# Reading side-chain swaps in a minibinder against Sutterella single-stranded DNA-binding protein

A tyrosine on one of the target's strands is the landmark of this site, which also holds another tyrosine and several arginines. The target was the single-stranded DNA-binding protein from Sutterella, and the binder was a helical, 82-residue miniprotein. All structures and binding outcomes here were computed, not measured.

Target: MASLNKVIILGNLGADPDIRESNGNAYGVIRVATSRRYKNRDGEATTETQWHSIAVYGRTAELAQQYLKKGSSALFEGRLRTRKYKDHEGFDRTVTEIVCESMQFVGSGKKKSEEQQETMDHLEEDVPF

Starting binder: GREEIDEAAAMLLYDLDHGAEDYEESVEDVLEFPDLELDREDRDYLIEQLRGMREEFAEKGDEYMAEALEEVIEFVERYYPQ

Predicted complex (target, then binder):
Amino acid sequence: MASLNKVIILGNLGADPDIRESNGNAYGVIRVATSRRYKNRDGEATTETQWHSIAVYGRTAELAQQYLKKGSSALFEGRLRTRKYKDHEGFDRTVTEIVCESMQFVGSGKKKSEEQQETMDHLEEDVPF
Amino acid sequence: GREEIDEAAAMLLYDLDHGAEDYEESVEDVLEFPDLELDREDRDYLIEQLRGMREEFAEKGDEYMAEALEEVIEFVERYYPQ
């Protein structure tokens, strides 16, 4: 049996997480931007930005609400999930969503006072080409 | 463990809050991940979480969500009758 359904997103939040709760169970959506920089055919530096909606549940949703805000960086690992729903006009629709399975804070590590960030991390975030 | 069951309950509520109207499909989809094998205690815990949600929506006067959660509970009972 060979199959894989994996999504990995490292990016920045475009808004505070939209987290809701009922009977102690949290859930919500995080909007995350990813960008890649490259040189186009004319040699010009170009940035492509994509937006992702990531569904979060349970402990992950609680942590997102507590620690993430607009502009925060985070790494999300999850999977694609397709479900059916009925829109406001009563039409049947299909949506494919990213379901978060794990989340890691980026740049907020347990480093007490920033002794100094690893220069390698900064260089790797810089996409020069 | 209980954290996975809490997440399943949250996923079901998320689906209902985002327009799901095929409750059996939602239950099947959420509970088939990843072969969540519920013993009787875990099944009862899931149902308890869903009933708590239903009660909260009923108290708010959200009859649609309360009725949807009741149907979801019935499908969970069918999937794990023990």

Binder helix 1 lay across that landmark, target Y57, and nearby Y27. Helix 2 met target R79, R81 and K84, while helix 3 reached target S22, N23 and N25. Swaps always refer to the binder, and each variant was compared with the working design, the best one so far.

## A10I+G19I

The A10I+G19I form was predicted to grip the target far less tightly. I10 added contact with target N25 and Y27, but I19 lost glycine's backbone hydrogen bond to target K86. The pose shifted, and binder Y14 and H18 lost their hydrogen bonds to target E97 and R83. Crowding at 10 or a stiffer loop at 19 could have been responsible. Neither swap was kept.

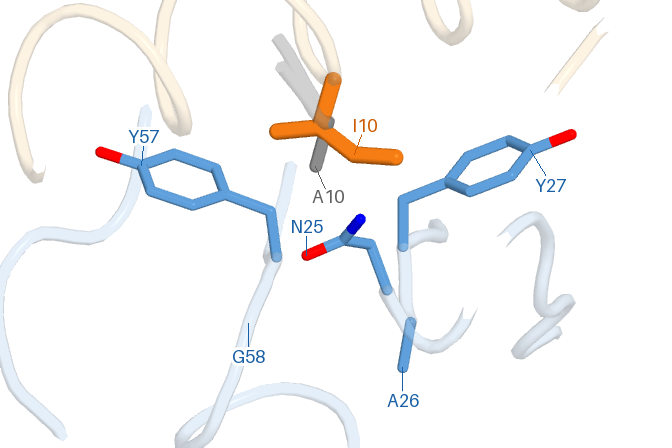
A10I beside target N25, Y27 and Y57, with the old side chain gray, the new one orange and target residues blue. Each close-up shows one of several predicted models, with close polar atoms joined by dashes; a bond that most other predictions lack is treated as absent in the text.

## E7Y+P34L

Variant E7Y+P34L had much higher predicted affinity. Y7 stayed against target Y57 and added a hydrogen bond to the target C100 backbone. L34 only grazed target R79, but binder F33 gained a backbone hydrogen bond to that arginine and contact with target V99. Aromatic packing at 7 and removing a helix proline may each have helped. This became the working design.

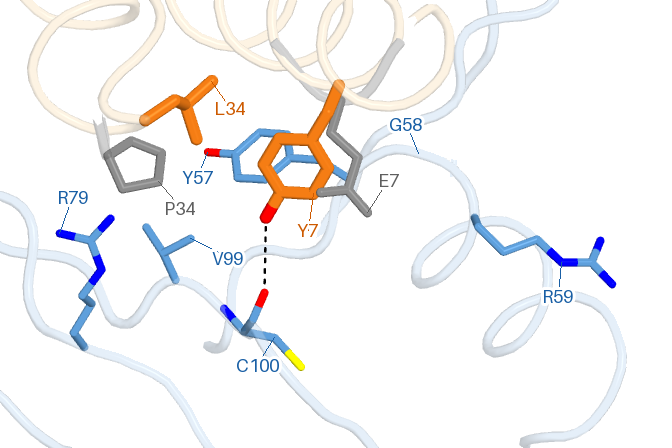
E7Y+P34L near target Y57, R79, V99 and C100.

## Y14M+D15Y+A20F

As for Y14M+D15Y+A20F, modeled binding ended up far worse. M14 lost tyrosine's contact with target V29 and its hydrogen bond to target E97, while Y15 gave up salt bridges to target R81 and R83. F20 settled against target R83 and Y85, apparently too little compensation. The swaps were dropped.

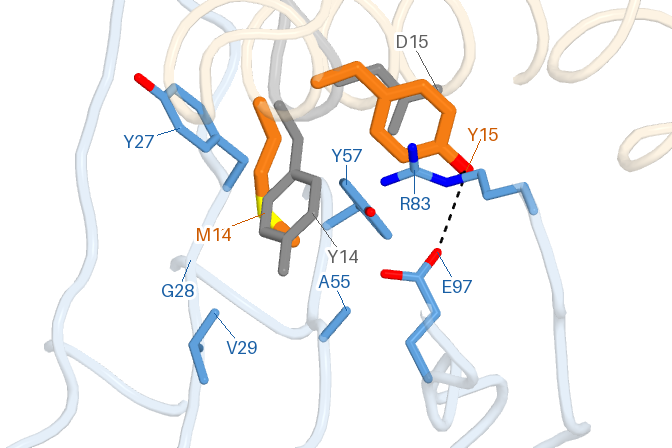
Y14M+D15Y among target Y27, V29, Y57, R83 and E97.

## E4R+F33E+M53S

E4R+F33E+M53S was a predicted improvement. R4 hydrogen-bonded to the target P128 backbone, where glutamate had made no lasting contact, and binder Y7 picked up the target's V127–F129 tail. E33 traded contact with target V99 and a backbone hydrogen bond to target R79 for a salt bridge with R79. S53 replaced methionine's packing with a hydrogen bond to target S22. Any of these polar matches could have contributed, and all were carried forward.

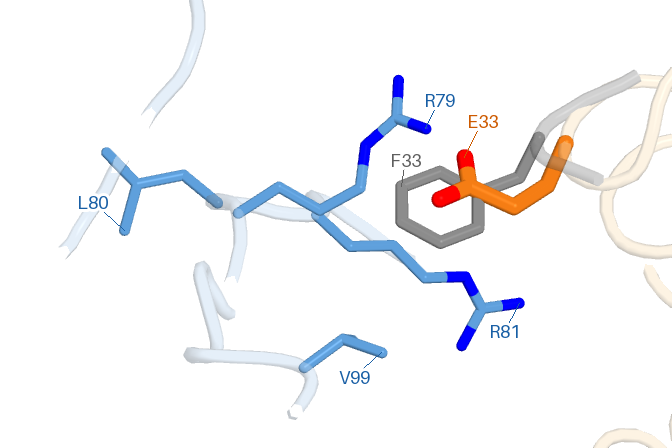
F33E beside target R79, R81 and V99.

## E21M+L34Y

When E21M+L34Y was introduced, the modeled complex was far weaker. M21 still touched target K86 and Y34 still touched target F129, but binder Y7 lost F129. The larger ring may have competed for the tail, though the contacts hardly explain so large a drop. The working design stood.

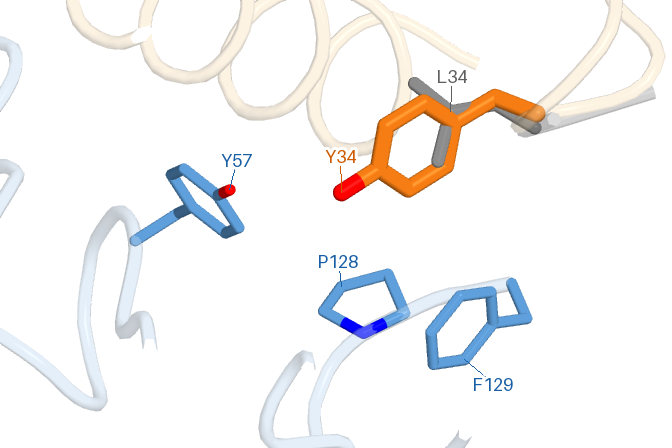
L34Y near target Y57, P128 and F129.

## L13M+A20S

The L13M+A20S form was predicted to hold on about as tightly. M13 kept target Y27 and reached S22, while binder S20 turned alanine's glancing contacts into hydrogen bonds with target R83 and the K84 backbone. Binder E56 lost its hydrogen bond to target S22, perhaps offsetting the gains. Neither swap was adopted.

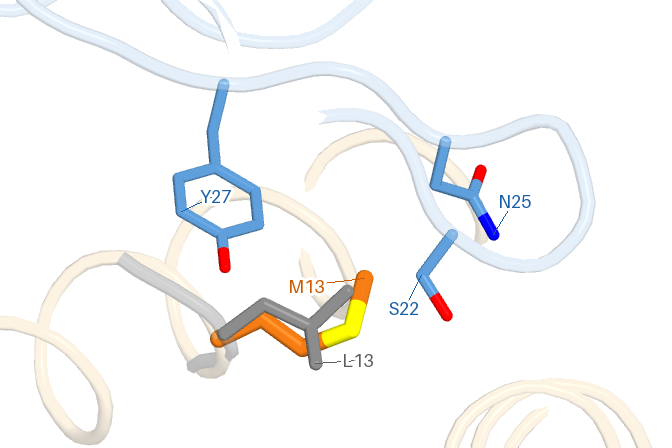
L13M beside target S22, N25 and Y27.

## L13R+Y14L+E21D

Variant L13R+Y14L+E21D had much lower computed affinity and was discarded. R13 reached target S22, but L14 lost target A55 and E97, and D21 nearly let go of target K86. Binder D17 also came away from target Y27. Leucine lacks tyrosine's reach and hydroxyl, which was plausibly part of the cost.

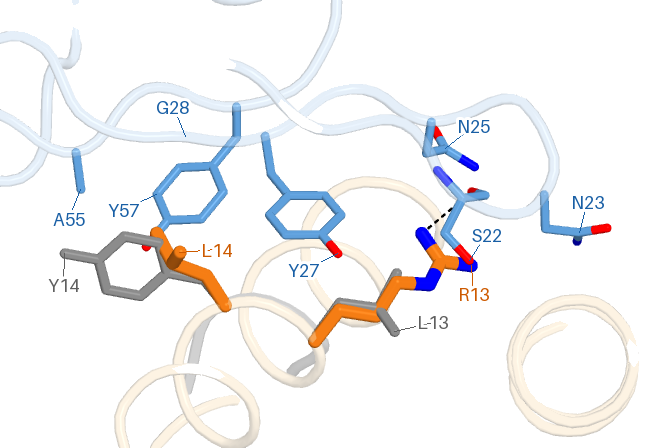
Y14L+L13R near target S22, Y27, A55 and Y57.

## L13I+S53A

With L13I+S53A, predicted binding ended up worse. I13 touched target Y27 as leucine had, but the hydrogen bonds from binder positions 53 and 56 to target S22 vanished. That suggested the serine hydroxyl mattered, although isoleucine is also less comfortable in a helix. The working design kept L13 and S53.

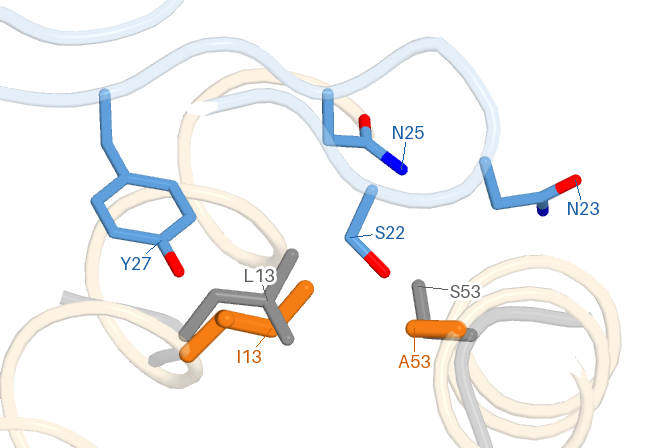
L13I+S53A beside target S22, N23 and Y27.

## D15T+E56R

D15T+E56R was a probable wash in the model and was not kept. T15 replaced the salt bridges to target R81 and R83 with a hydrogen bond to R81. R56 lost hydrogen bonds to target S22 and N23 but removed a like-charge pairing with target E21, so the effects may have canceled.

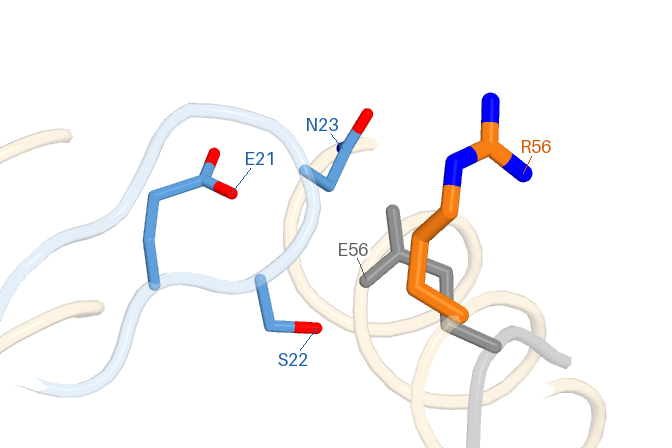
E56R near target E21, S22 and N23.

## A9V+R43S

With A9V+R43S in place, the complex's predicted strength was essentially unchanged. V9 firmed up a faint contact with target N25, and position 43 had no lasting target contact either way. Both looked peripheral, and neither swap was retained.

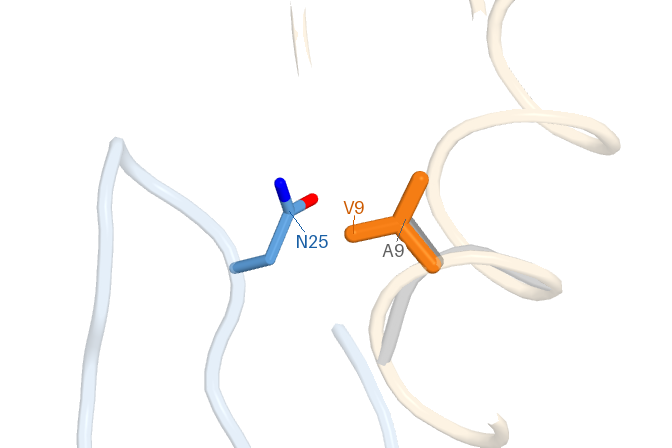
A9V next to target N25.

## Y14D+D15Q+D17G

The Y14D+D15Q+D17G form had a far looser predicted grip and was dropped. D14 hydrogen-bonded to target Y57 but lost G28, V29, A55 and E97. Binder Q15 and G17 disengaged, removing their positions' salt bridges to target R81, R83 and R20. Lost packing and lost charge pairing probably compounded each other.

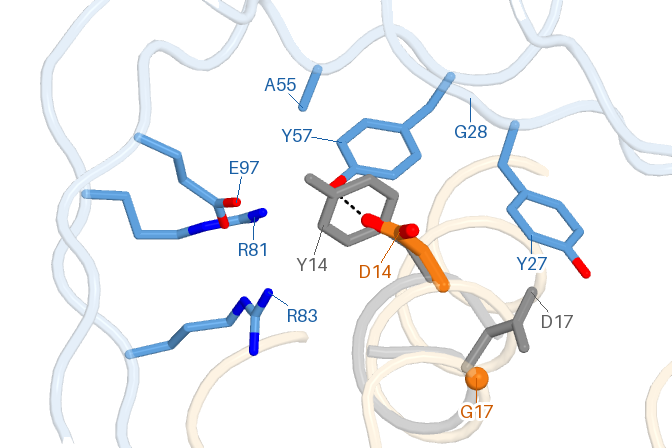
Y14D+D17G with target Y27, A55, Y57 and E97.

## E25Q+L34W+Q49I

Variant E25Q+L34W+Q49I had lower predicted affinity and was set aside. Q25 lost the salt bridge to target K84, and I49 lost the hydrogen bond to target N25. W34 spread across the target tail while binder Y7 lost target F129, again hinting that a large ring at 34 competed with Y7.

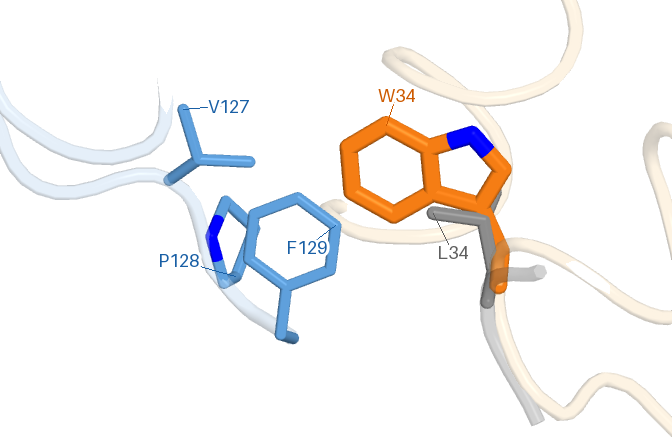
L34W against target V127, P128 and F129.

## A10Y+E21R

As for A10Y+E21R, the binder was expected to bind worse. Y10 pressed against target N25, Y57 and G58, which alanine had only brushed, and binder D15 lost its salt bridge to target R83. R21 stayed beside target K86, now with a like charge. Bulk or repulsion could have explained the result, and neither swap was kept.

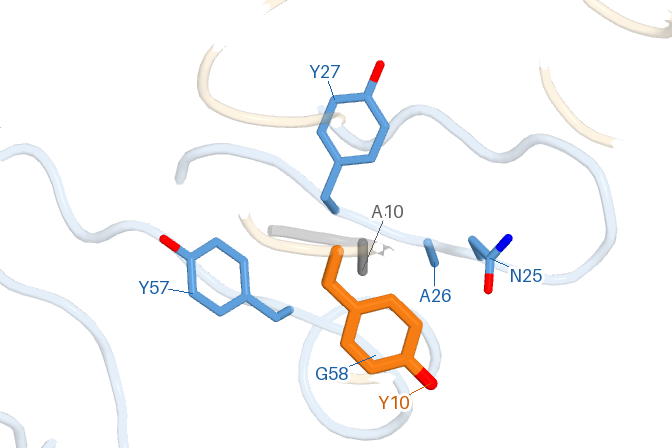
A10Y beside target N25, Y57 and G58.

## Y7F+Y14E

Y7F+Y14E was a large predicted impairment. F7 held target Y57 but lost the tail. E14 kept only target Y27 and Y57 as packing partners and put a negative charge near target E97, formerly a hydrogen-bond partner. Either change could have hurt, and both tyrosines stayed.

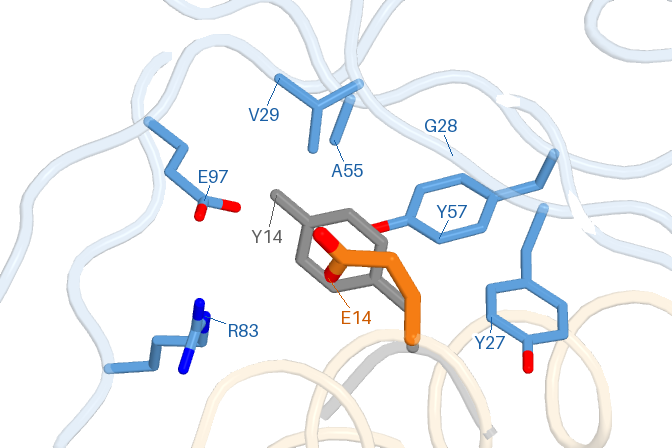
Y14E among target Y27, V29, Y57 and E97.

## D15R+E33Q

When D15R+E33Q went in, the modeled complex was about as tight. R15 lay against target R83 without aspartate's salt bridges, and Q33 exchanged the salt bridge to target R79 for a hydrogen bond. Neither acid therefore seemed essential, but the working design was unchanged.

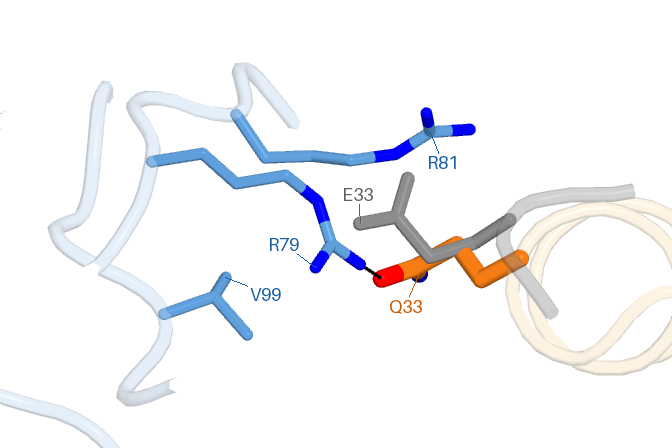
E33Q near target R79, R81 and V99.

## Y7R+D15A+E33N

The Y7R+D15A+E33N form was predicted to grip far less tightly and was not adopted. R7 kept target Y57 and hydrogen-bonded to the C100 backbone, but lost the tail. A15 and N33 only skimmed target R83 and R79, respectively. Since those acids had been replaceable, losing Y7 was a plausible cause, though these short replacements may also have cost something.

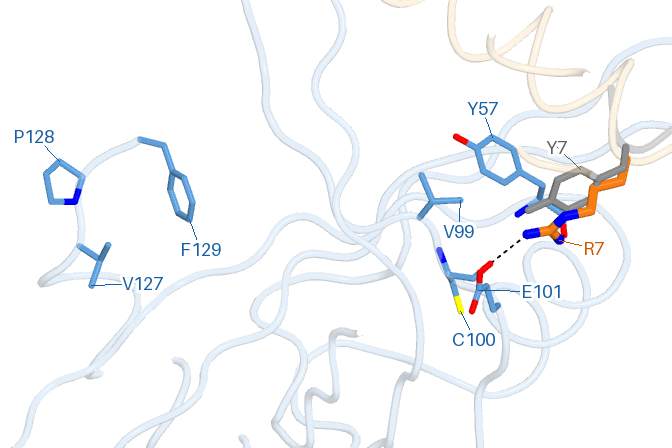
Y7R with target Y57, C100, V127, P128 and F129.

## The resulting design and what the target wants

The best design overall was E4R+E7Y+F33E+P34L+M53S, predicted to bind far better than the start, with a confidently modeled interface.

Final binder: GRERIDYAAAMLLYDLDHGAEDYEESVEDVLEELDLELDREDRDYLIEQLRGSREEFAEKGDEYMAEALEEVIEFVERYYPQ

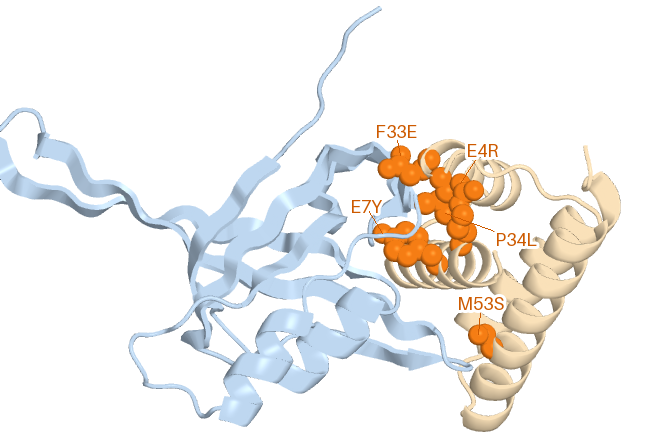
The whole final complex, with the target pale blue, the binder pale orange and side chains that differ from the start as orange spheres.

The predictions favored tyrosines at binder positions 7 and 14: one linking target Y57 to the V127–F129 tail, the other covering the target's Y27/V29/A55/Y57 patch and hydrogen-bonding to E97. Every variant that removed either fared far worse, although no swap was tested alone.

Around them, the favored binder had R4 and leucine at 34 against the tail, D17 paired with target R20, a flexible G19 at target K86, and a small hydrogen-bonding side chain at 53 for target S22. Acids at binder 15 and 33 suited the target's arginines, though threonine or arginine at 15 and glutamine at 33 were tolerated in the combinations tried.

The predictions argued against bulk at binder 10, large aromatics at 34, and above all replacing Y7 or Y14.